Interviewer: The target is a GST N-terminal domain-containing protein: MHIKTNITLYTEGTPNGLKASIALEELGLEYKVVTLDFSKHEQKEPWFLAINPNGRIPALIDTDENGREIKIFESGAILLYLIATALGDD

The starting design is a 93-residue minibinder: SEERIYNAAENQLNKLKKLSKGMSLKDFKKAFKKYFKEAAKKSKSKLATPANVANAGKFIDRIFEKVKDLKVIYKIMFLLFLLFLDDSDDDDN

Folding the sequences together gives this model.
């Protein structure tokens, strides 16, 4: 069973962030992109550190139908999460 | 670049398709698992951690149980190869 997603991808265009974008497109998952400006040190801002305490991209938030947020960071974990989601695995 | 990463993943998939030509689905699964493990060992990707390799291995079994359409299997295989691609021209963060 495929679960409807509400995904926001946080990226700056690094190769690992590109792998996440490629996966989202190939799986046909709807998503929004927030591009961080590293020249303004946005990856160090409290709002982003609340998503990924390491201050690194890519990071992803998936919000379910109840408003619960799943925060995932590290490209490998993001990739495997997206594949599981598209396959309908919980 | 995006094109470079995409082409690298397709190259890995095409090598596997060539190796698996004429195989039954059962034999293809076995060959894919072997090829995937060997690719992960040779990978310079920081994403090719033992944990990620093990989790991806579980997905291979699930894909062949759940999906019988070869086009869908190839798509998932392509995405799994993104995990282990050598991105030697790019720096990791």
């Amino acid at each position: 069973m495929h679960i409807k997603t509400n995904i926001t991808l946080y990226t700056e265009g690094t190769p690992n962030g590109l792998k996440a974008s490629i996966a989202l497109e190939e799986l046909g998952l709807e998503y929004k992109v927030v591009t961080l400006d590293f020249s303004k040190h946005e990856q160090k801002e409290p709002w982003f550190l609340a998503i990924n305490p390491n201050g690194r991209i890519p990071a992803l938030i998936d919000t379910d139908e109840n408003g619960r947020e799943i925060k995932i960071f590290e490209s490998g974990a993001i990739l495997l999460y997206l594949i599981a989601t598209a396959l309908g695995d919980d | 670049s995006e094109e470079r990463i995409y082409n690298a993943a397709e190259n890995q998939l095409n090598k596997l398709k060539k190796l698996s030509k004429g195989m039954s689905l059962k034999d293809f699964k076995k060959a894919f698992k072997k090829y995937f493990k060997e690719a992960a060992k040779k990978s310079k990707s920081k994403l090719a951690t033992p944990a990620n390799v093990a989790n991806a291995g579980k997905f291979i079994d699930r894909i062949f149980e759940k999906v019988k359409d070869l086009k869908v299997i190839y798509k998932i295989m392509f995405l799994l190869f993104l995990l282990f691609l050598d991105d030697s021209d790019d720096d990791d963060n």

How does it sit?

Designer: Its fourth helix lies against target Ile22, Ala23, Glu26, Leu27 and Ile83. Its first and third helices add hydrophobic contacts, and its acidic tail reaches target Lys19. Every structure and outcome here is computed, and none is measured.

Interviewer: The first round is Ser1→Gln, where the binder's serine grazes target Leu18. Is this variant a poorer binder?

Designer: No, it is predicted to be equivalent, so the start remains the working design. Glutamine finds no lasting contact, which probably explains the tie.

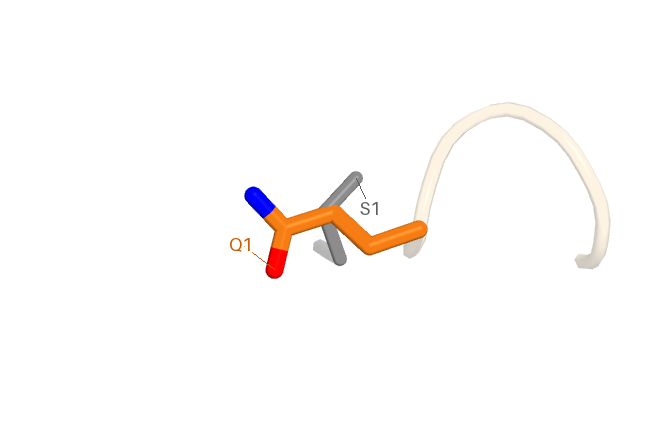
Ser1→Gln has no target residue near enough to draw; close-ups show old side chains gray, new ones orange and target residues blue. Throughout, dashed lines are the polar contacts of just the one model drawn; a bond that most other predictions lack is treated as absent in the text.

Interviewer: In Glu2→Lys + Ile76→Gln + Leu82→Val, the glutamate touches target Leu18 and Ile22, the isoleucine target Ile83, and the leucine target Lys19, Ile22 and Leu79. Should this bind worse?

Designer: No, it should bind about the same, and the working design stays. All three positions lose contact, but binder Tyr6 and Asn55 gain packing that may compensate.

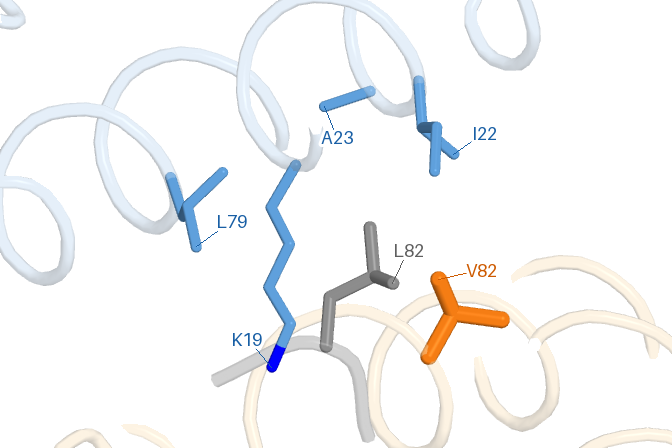
Leu82→Val beside target Lys19, Ile22, Ala23 and Leu79.

Interviewer: Ser1→Gln + Glu2→Tyr + Ile76→Phe revisits the positions by target Leu18, Ile22 and Ile83. Stronger, weaker or unchanged?

Designer: Stronger, by prediction, and all three enter the working design. The glutamine only brushes the target, the tyrosine keeps the glutamate's partners, and the phenylalanine spans target Leu27, Ile83, Ala86 and Leu87. Covering that hydrophobic patch plausibly helps, though the ring's contribution is not isolated.

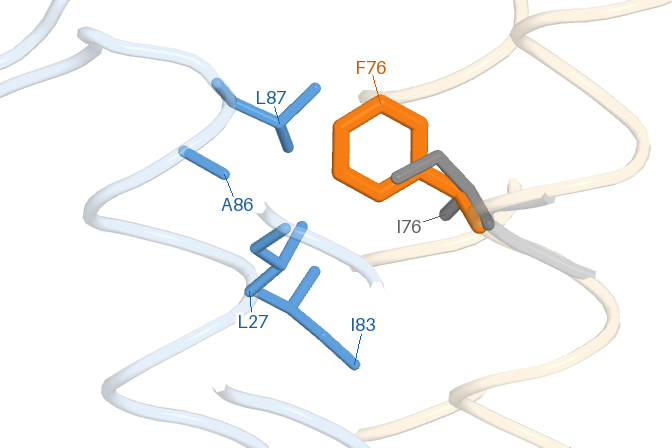
Ile76→Phe among target Leu27, Ile83, Ala86 and Leu87.

Interviewer: Binder Leu79 nestles among target Ala23, Glu26, Leu27 and Ile83, while binder Leu85, in the tail, meets target Lys19. Is Leu79→Asp + Leu85→Met beneficial, detrimental or neutral?

Designer: Severely detrimental in the prediction, with no reliable bound arrangement. Burying a negative charge beside target Glu26 is a likely cost, although methionine may contribute.

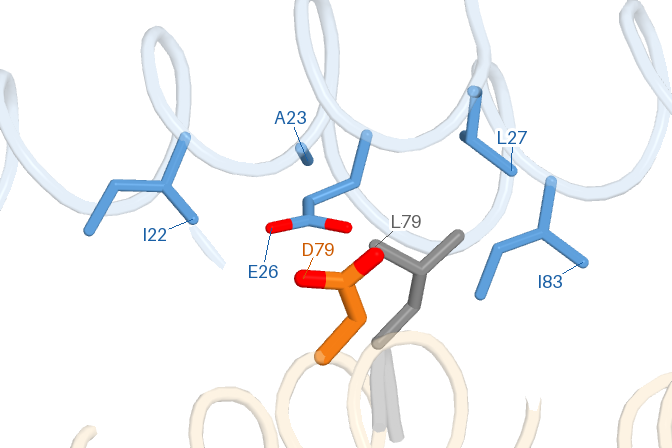
Leu79→Asp with target Ile22, Ala23, Glu26, Leu27 and Ile83.

Interviewer: Does Leu79→His alone, in that same pocket, disrupt association?

Designer: Yes, predicted association weakens, so leucine stays. Histidine still reaches target Ala23, Leu27 and Ile83, trading target Glu26 for target Leu79 and Leu82. Its polar ring probably suits these oily surroundings poorly.

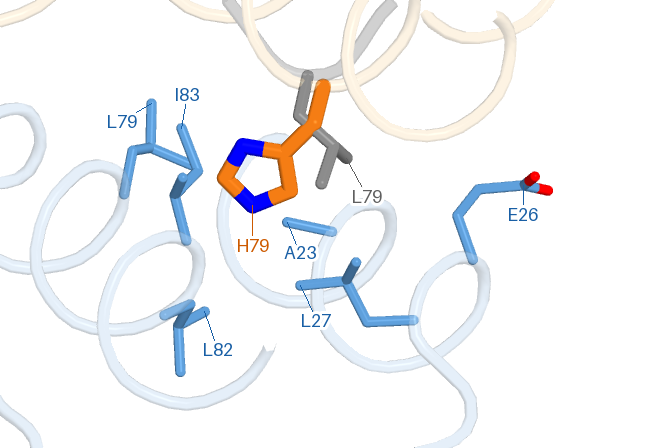
Leu79→His amid target Ala23, Glu26, Leu27, Leu79, Leu82 and Ile83.

Interviewer: Binder Leu83, on the fourth helix, rests against target Leu79. Could Leu83→Phe boost binding?

Designer: No, binding is expected to stay level, and the change is dropped. The ring adds target Lys19, Ala23 and Ser75, but binder Ile5 and Leu47 lose contacts, perhaps cancelling the gain.

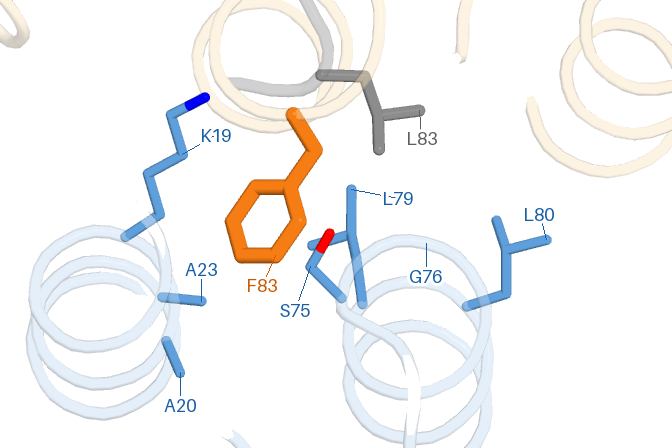
Leu83→Phe near target Lys19, Ala23, Ser75 and Leu79.

Interviewer: Leu79→Phe + Leu80→Val alters the pocket leucine and its neighbour, both touching target Ile83. Is this a poorer binder than the working design?

Designer: Yes, it is predicted to be far poorer, and no convincing complex forms. The ring may overfill the pocket, but its effect cannot be separated from the valine's.

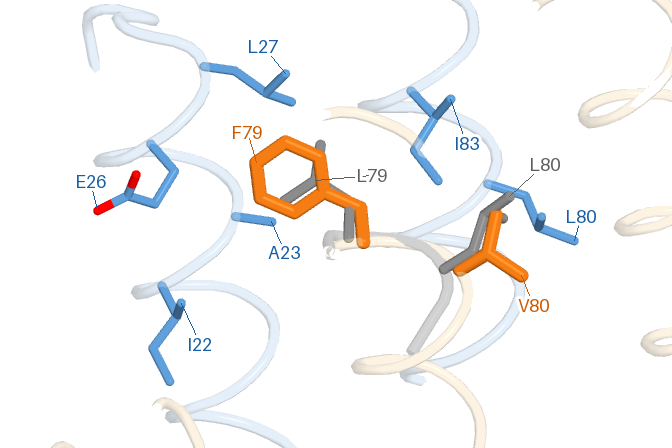
Leu79→Phe + Leu80→Val facing target Ala23, Glu26, Leu27, Leu80 and Ile83.

Interviewer: Binder Lys75 now only skims target Glu26. Should Lys75→Asn bind worse?

Designer: No, modelled binding is about the same, and lysine stays. Asparagine skims that glutamate too, suggesting little depends on this side chain.

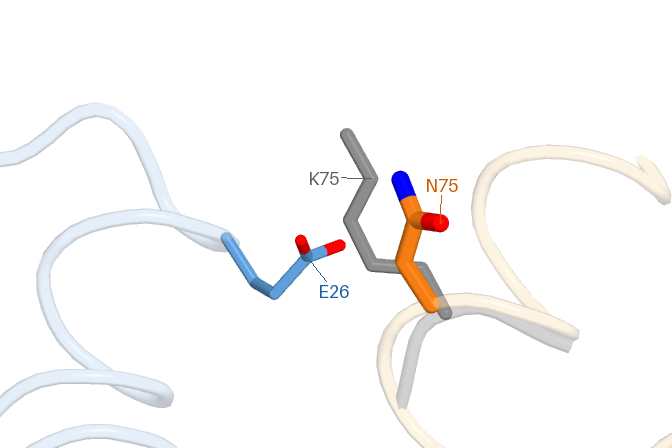
Lys75→Asn beside target Glu26.

Interviewer: In the tail, binder Asp92 lies against target Phe38. Where does Asp92→Asn belong: stronger, weaker or unchanged?

Designer: Among the stronger predicted binders, so it joins the working design. Asparagine holds no steady contact here, and the contacts do not explain the gain. Removing a charge from a very acidic tail might help.

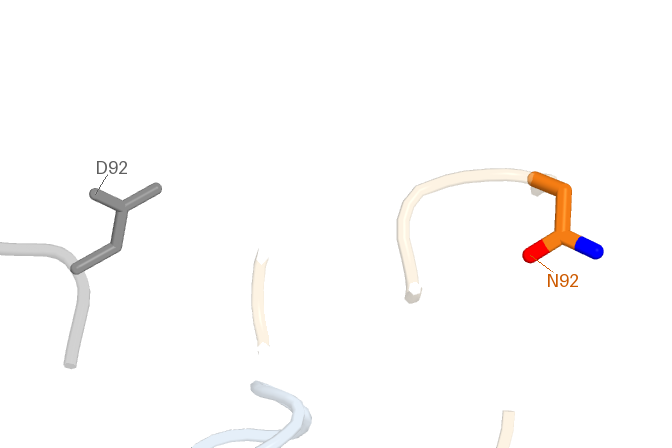
Asp92→Asn, with the old binder overlaid on the new pose and no target residue near enough to draw.

Interviewer: Binder Arg62 forms a salt bridge with target Asp89, binder Phe78 covers target Ile22 and Glu26, and binder Leu83 meets target Leu79. How would you label Arg62→Lys + Phe78→Ser + Leu83→Lys?

Designer: Strongly detrimental to predicted binding, leaving no trustworthy placement. Making two hydrophobic positions on the fourth helix polar is the likely cause, though no single change can be blamed.

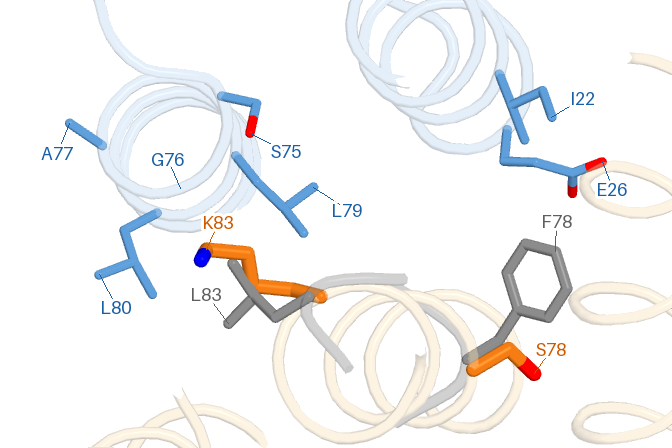
Phe78→Ser + Leu83→Lys with target Ile22, Glu26, Ser75 and Leu79.

Interviewer: Binder Ile5 touches target Pro15, Leu18 and Ile22. Binder Asn55 grazes target Leu80, and binder Phe59 covers target Leu80, Ile83, Ala84 and Leu87. Does Ile5→Leu + Asn55→Tyr + Phe59→Leu disrupt association?

Designer: No, computed association is essentially unaffected, and the working design stands. Binder Leu5 meets target Lys19 and Ile22, the tyrosine settles against target Leu80, and binder Leu59 lets go of target Leu87. The salt bridge to target Asp89 also goes, so gains and losses may balance.

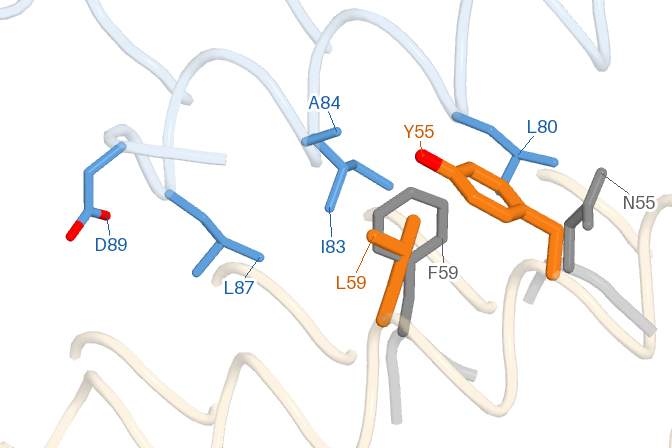
Asn55→Tyr + Phe59→Leu near target Leu80, Ile83, Ala84 and Leu87.

Interviewer: Binder Phe76 covers the patch around target Ile83. Binder Leu82 touches target Leu79, and its backbone hydrogen-bonds to target Lys19. Could Phe76→Gly + Leu82→Ala boost binding?

Designer: No, binding is predicted to fall sharply, with no dependable complex. Both changes remove hydrophobic bulk, and glycine may also loosen the helix.

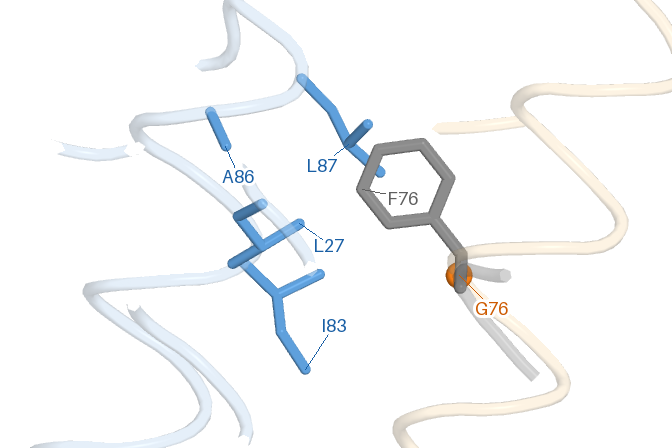
Phe76→Gly opposite target Leu27, Ile83, Ala86 and Leu87.

Interviewer: Binder Tyr6 leans on target Ile22, and binder Leu47, in a loop, on target Lys19 and Ser75. Is Tyr6→Arg + Leu47→Ser a poorer binder?

Designer: No, it is modelled as equivalent and is not carried forward. Arginine forms a salt bridge with target Glu26 and serine a hydrogen bond with target Ser75, perhaps offsetting the lost packing.

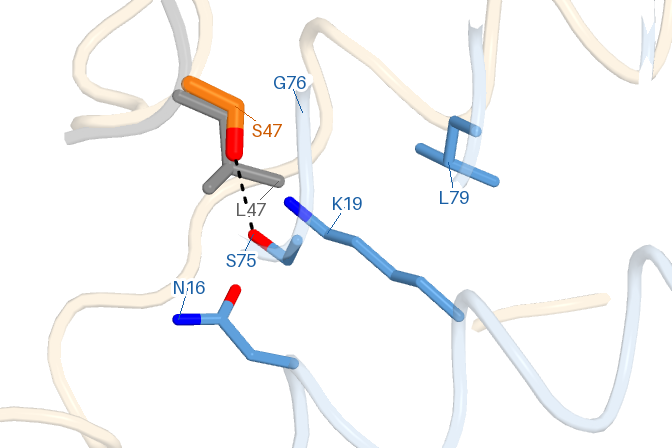
Leu47→Ser near target Asn16, Lys19 and Ser75.

Interviewer: Back to the leucine by target Lys19 and Leu79: should Leu82→Phe bind worse than the working design?

Designer: Yes, it is expected to bind worse. The ring keeps the backbone hydrogen bond and adds packing against target Lys19 and Ile22, so its contacts do not explain the decline. It may be too bulky to sit comfortably.

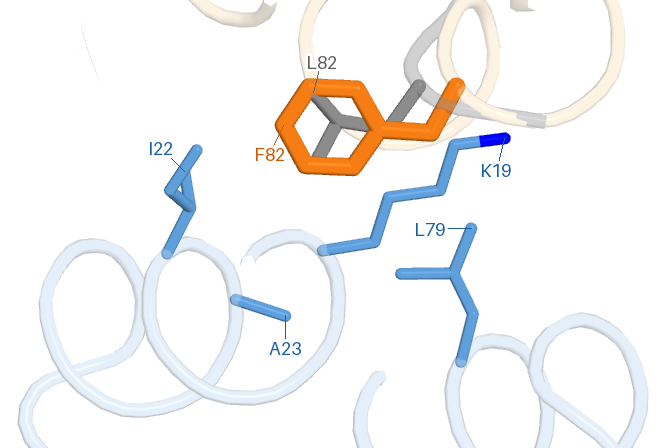
Leu82→Phe beside target Lys19, Ile22, Ala23 and Leu79.

Interviewer: Leu79→Val + Leu85→Val replaces the pocket leucine by target Ala23 and the tail leucine on target Lys19. Stronger, weaker or unchanged?

Designer: Much stronger in the prediction, and this becomes the working design. Both valines keep their predecessors' partners. Binder Ser45 gains a hydrogen bond to target Lys19, binder Leu82 reaches target Ala23, and binder Asp87 meets target Asn16. Shorter side chains may allow closer seating, though neither valine earns the credit alone.

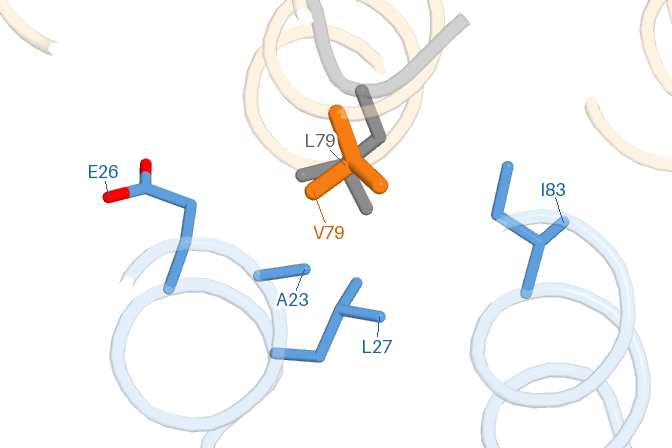
Leu79→Val among target Ala23, Glu26, Leu27 and Ile83.

Interviewer: Binder Lys75 now touches target Glu26, and binder Val85 holds target Lys19. Binder Asp90 rests on target Pro15 and hydrogen-bonds to target Asn16. Which label fits Lys75→His + Val85→Arg + Asp90→Arg?

Designer: Highly detrimental, by prediction. Histidine hydrogen-bonds to target Glu26, but neither arginine finds a stable partner, and target Lys19 loses its links to binder Ser45 and Asp87. Added positive charge near that lysine probably unsettles the tail.

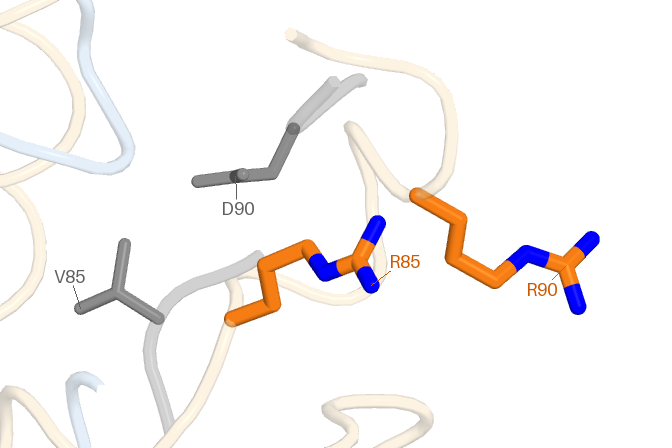
Val85→Arg + Asp90→Arg, with the old binder overlaid on the new pose and no target residue near enough to draw.

Interviewer: Which design is best overall?

Designer: The one carrying Ser1→Gln + Glu2→Tyr + Ile76→Phe + Leu79→Val + Leu85→Val + Asp92→Asn. Its interface is confidently modelled, and it is predicted to bind far better than the start: QYERIYNAAENQLNKLKKLSKGMSLKDFKKAFKKYFKEAAKKSKSKLATPANVANAGKFIDRIFEKVKDLKVIYKFMFVLFLLFVDDSDDDNN

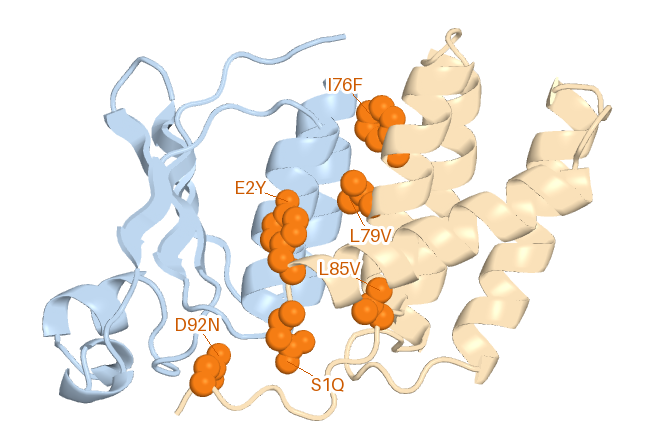
The final complex, with the target pale blue, the binder pale orange and side chains differing from the start as orange spheres.

Interviewer: What does this target want from a binder?

Designer: The predictions favor a well-fitted hydrophobic face on the binder's fourth helix. That means phenylalanine at 76, a compact nonpolar residue such as valine at 79, a moderately sized one at 82, and hydrophobic side chains at 78, 80 and 83. Binder Ile5 and Phe59 extend the surface and tolerate similar replacements.

They also favor a tail that engages target Asn16 and Lys19 through binder Val85, Asp87 and Asp90, with neutral asparagine at 92.

They argue against histidine at binder position 79 and phenylalanine at 82. From combined changes, and so less certainly, they also discourage aspartate or phenylalanine at 79, stripping the helix's hydrophobic face, and putting positive charge in the tail.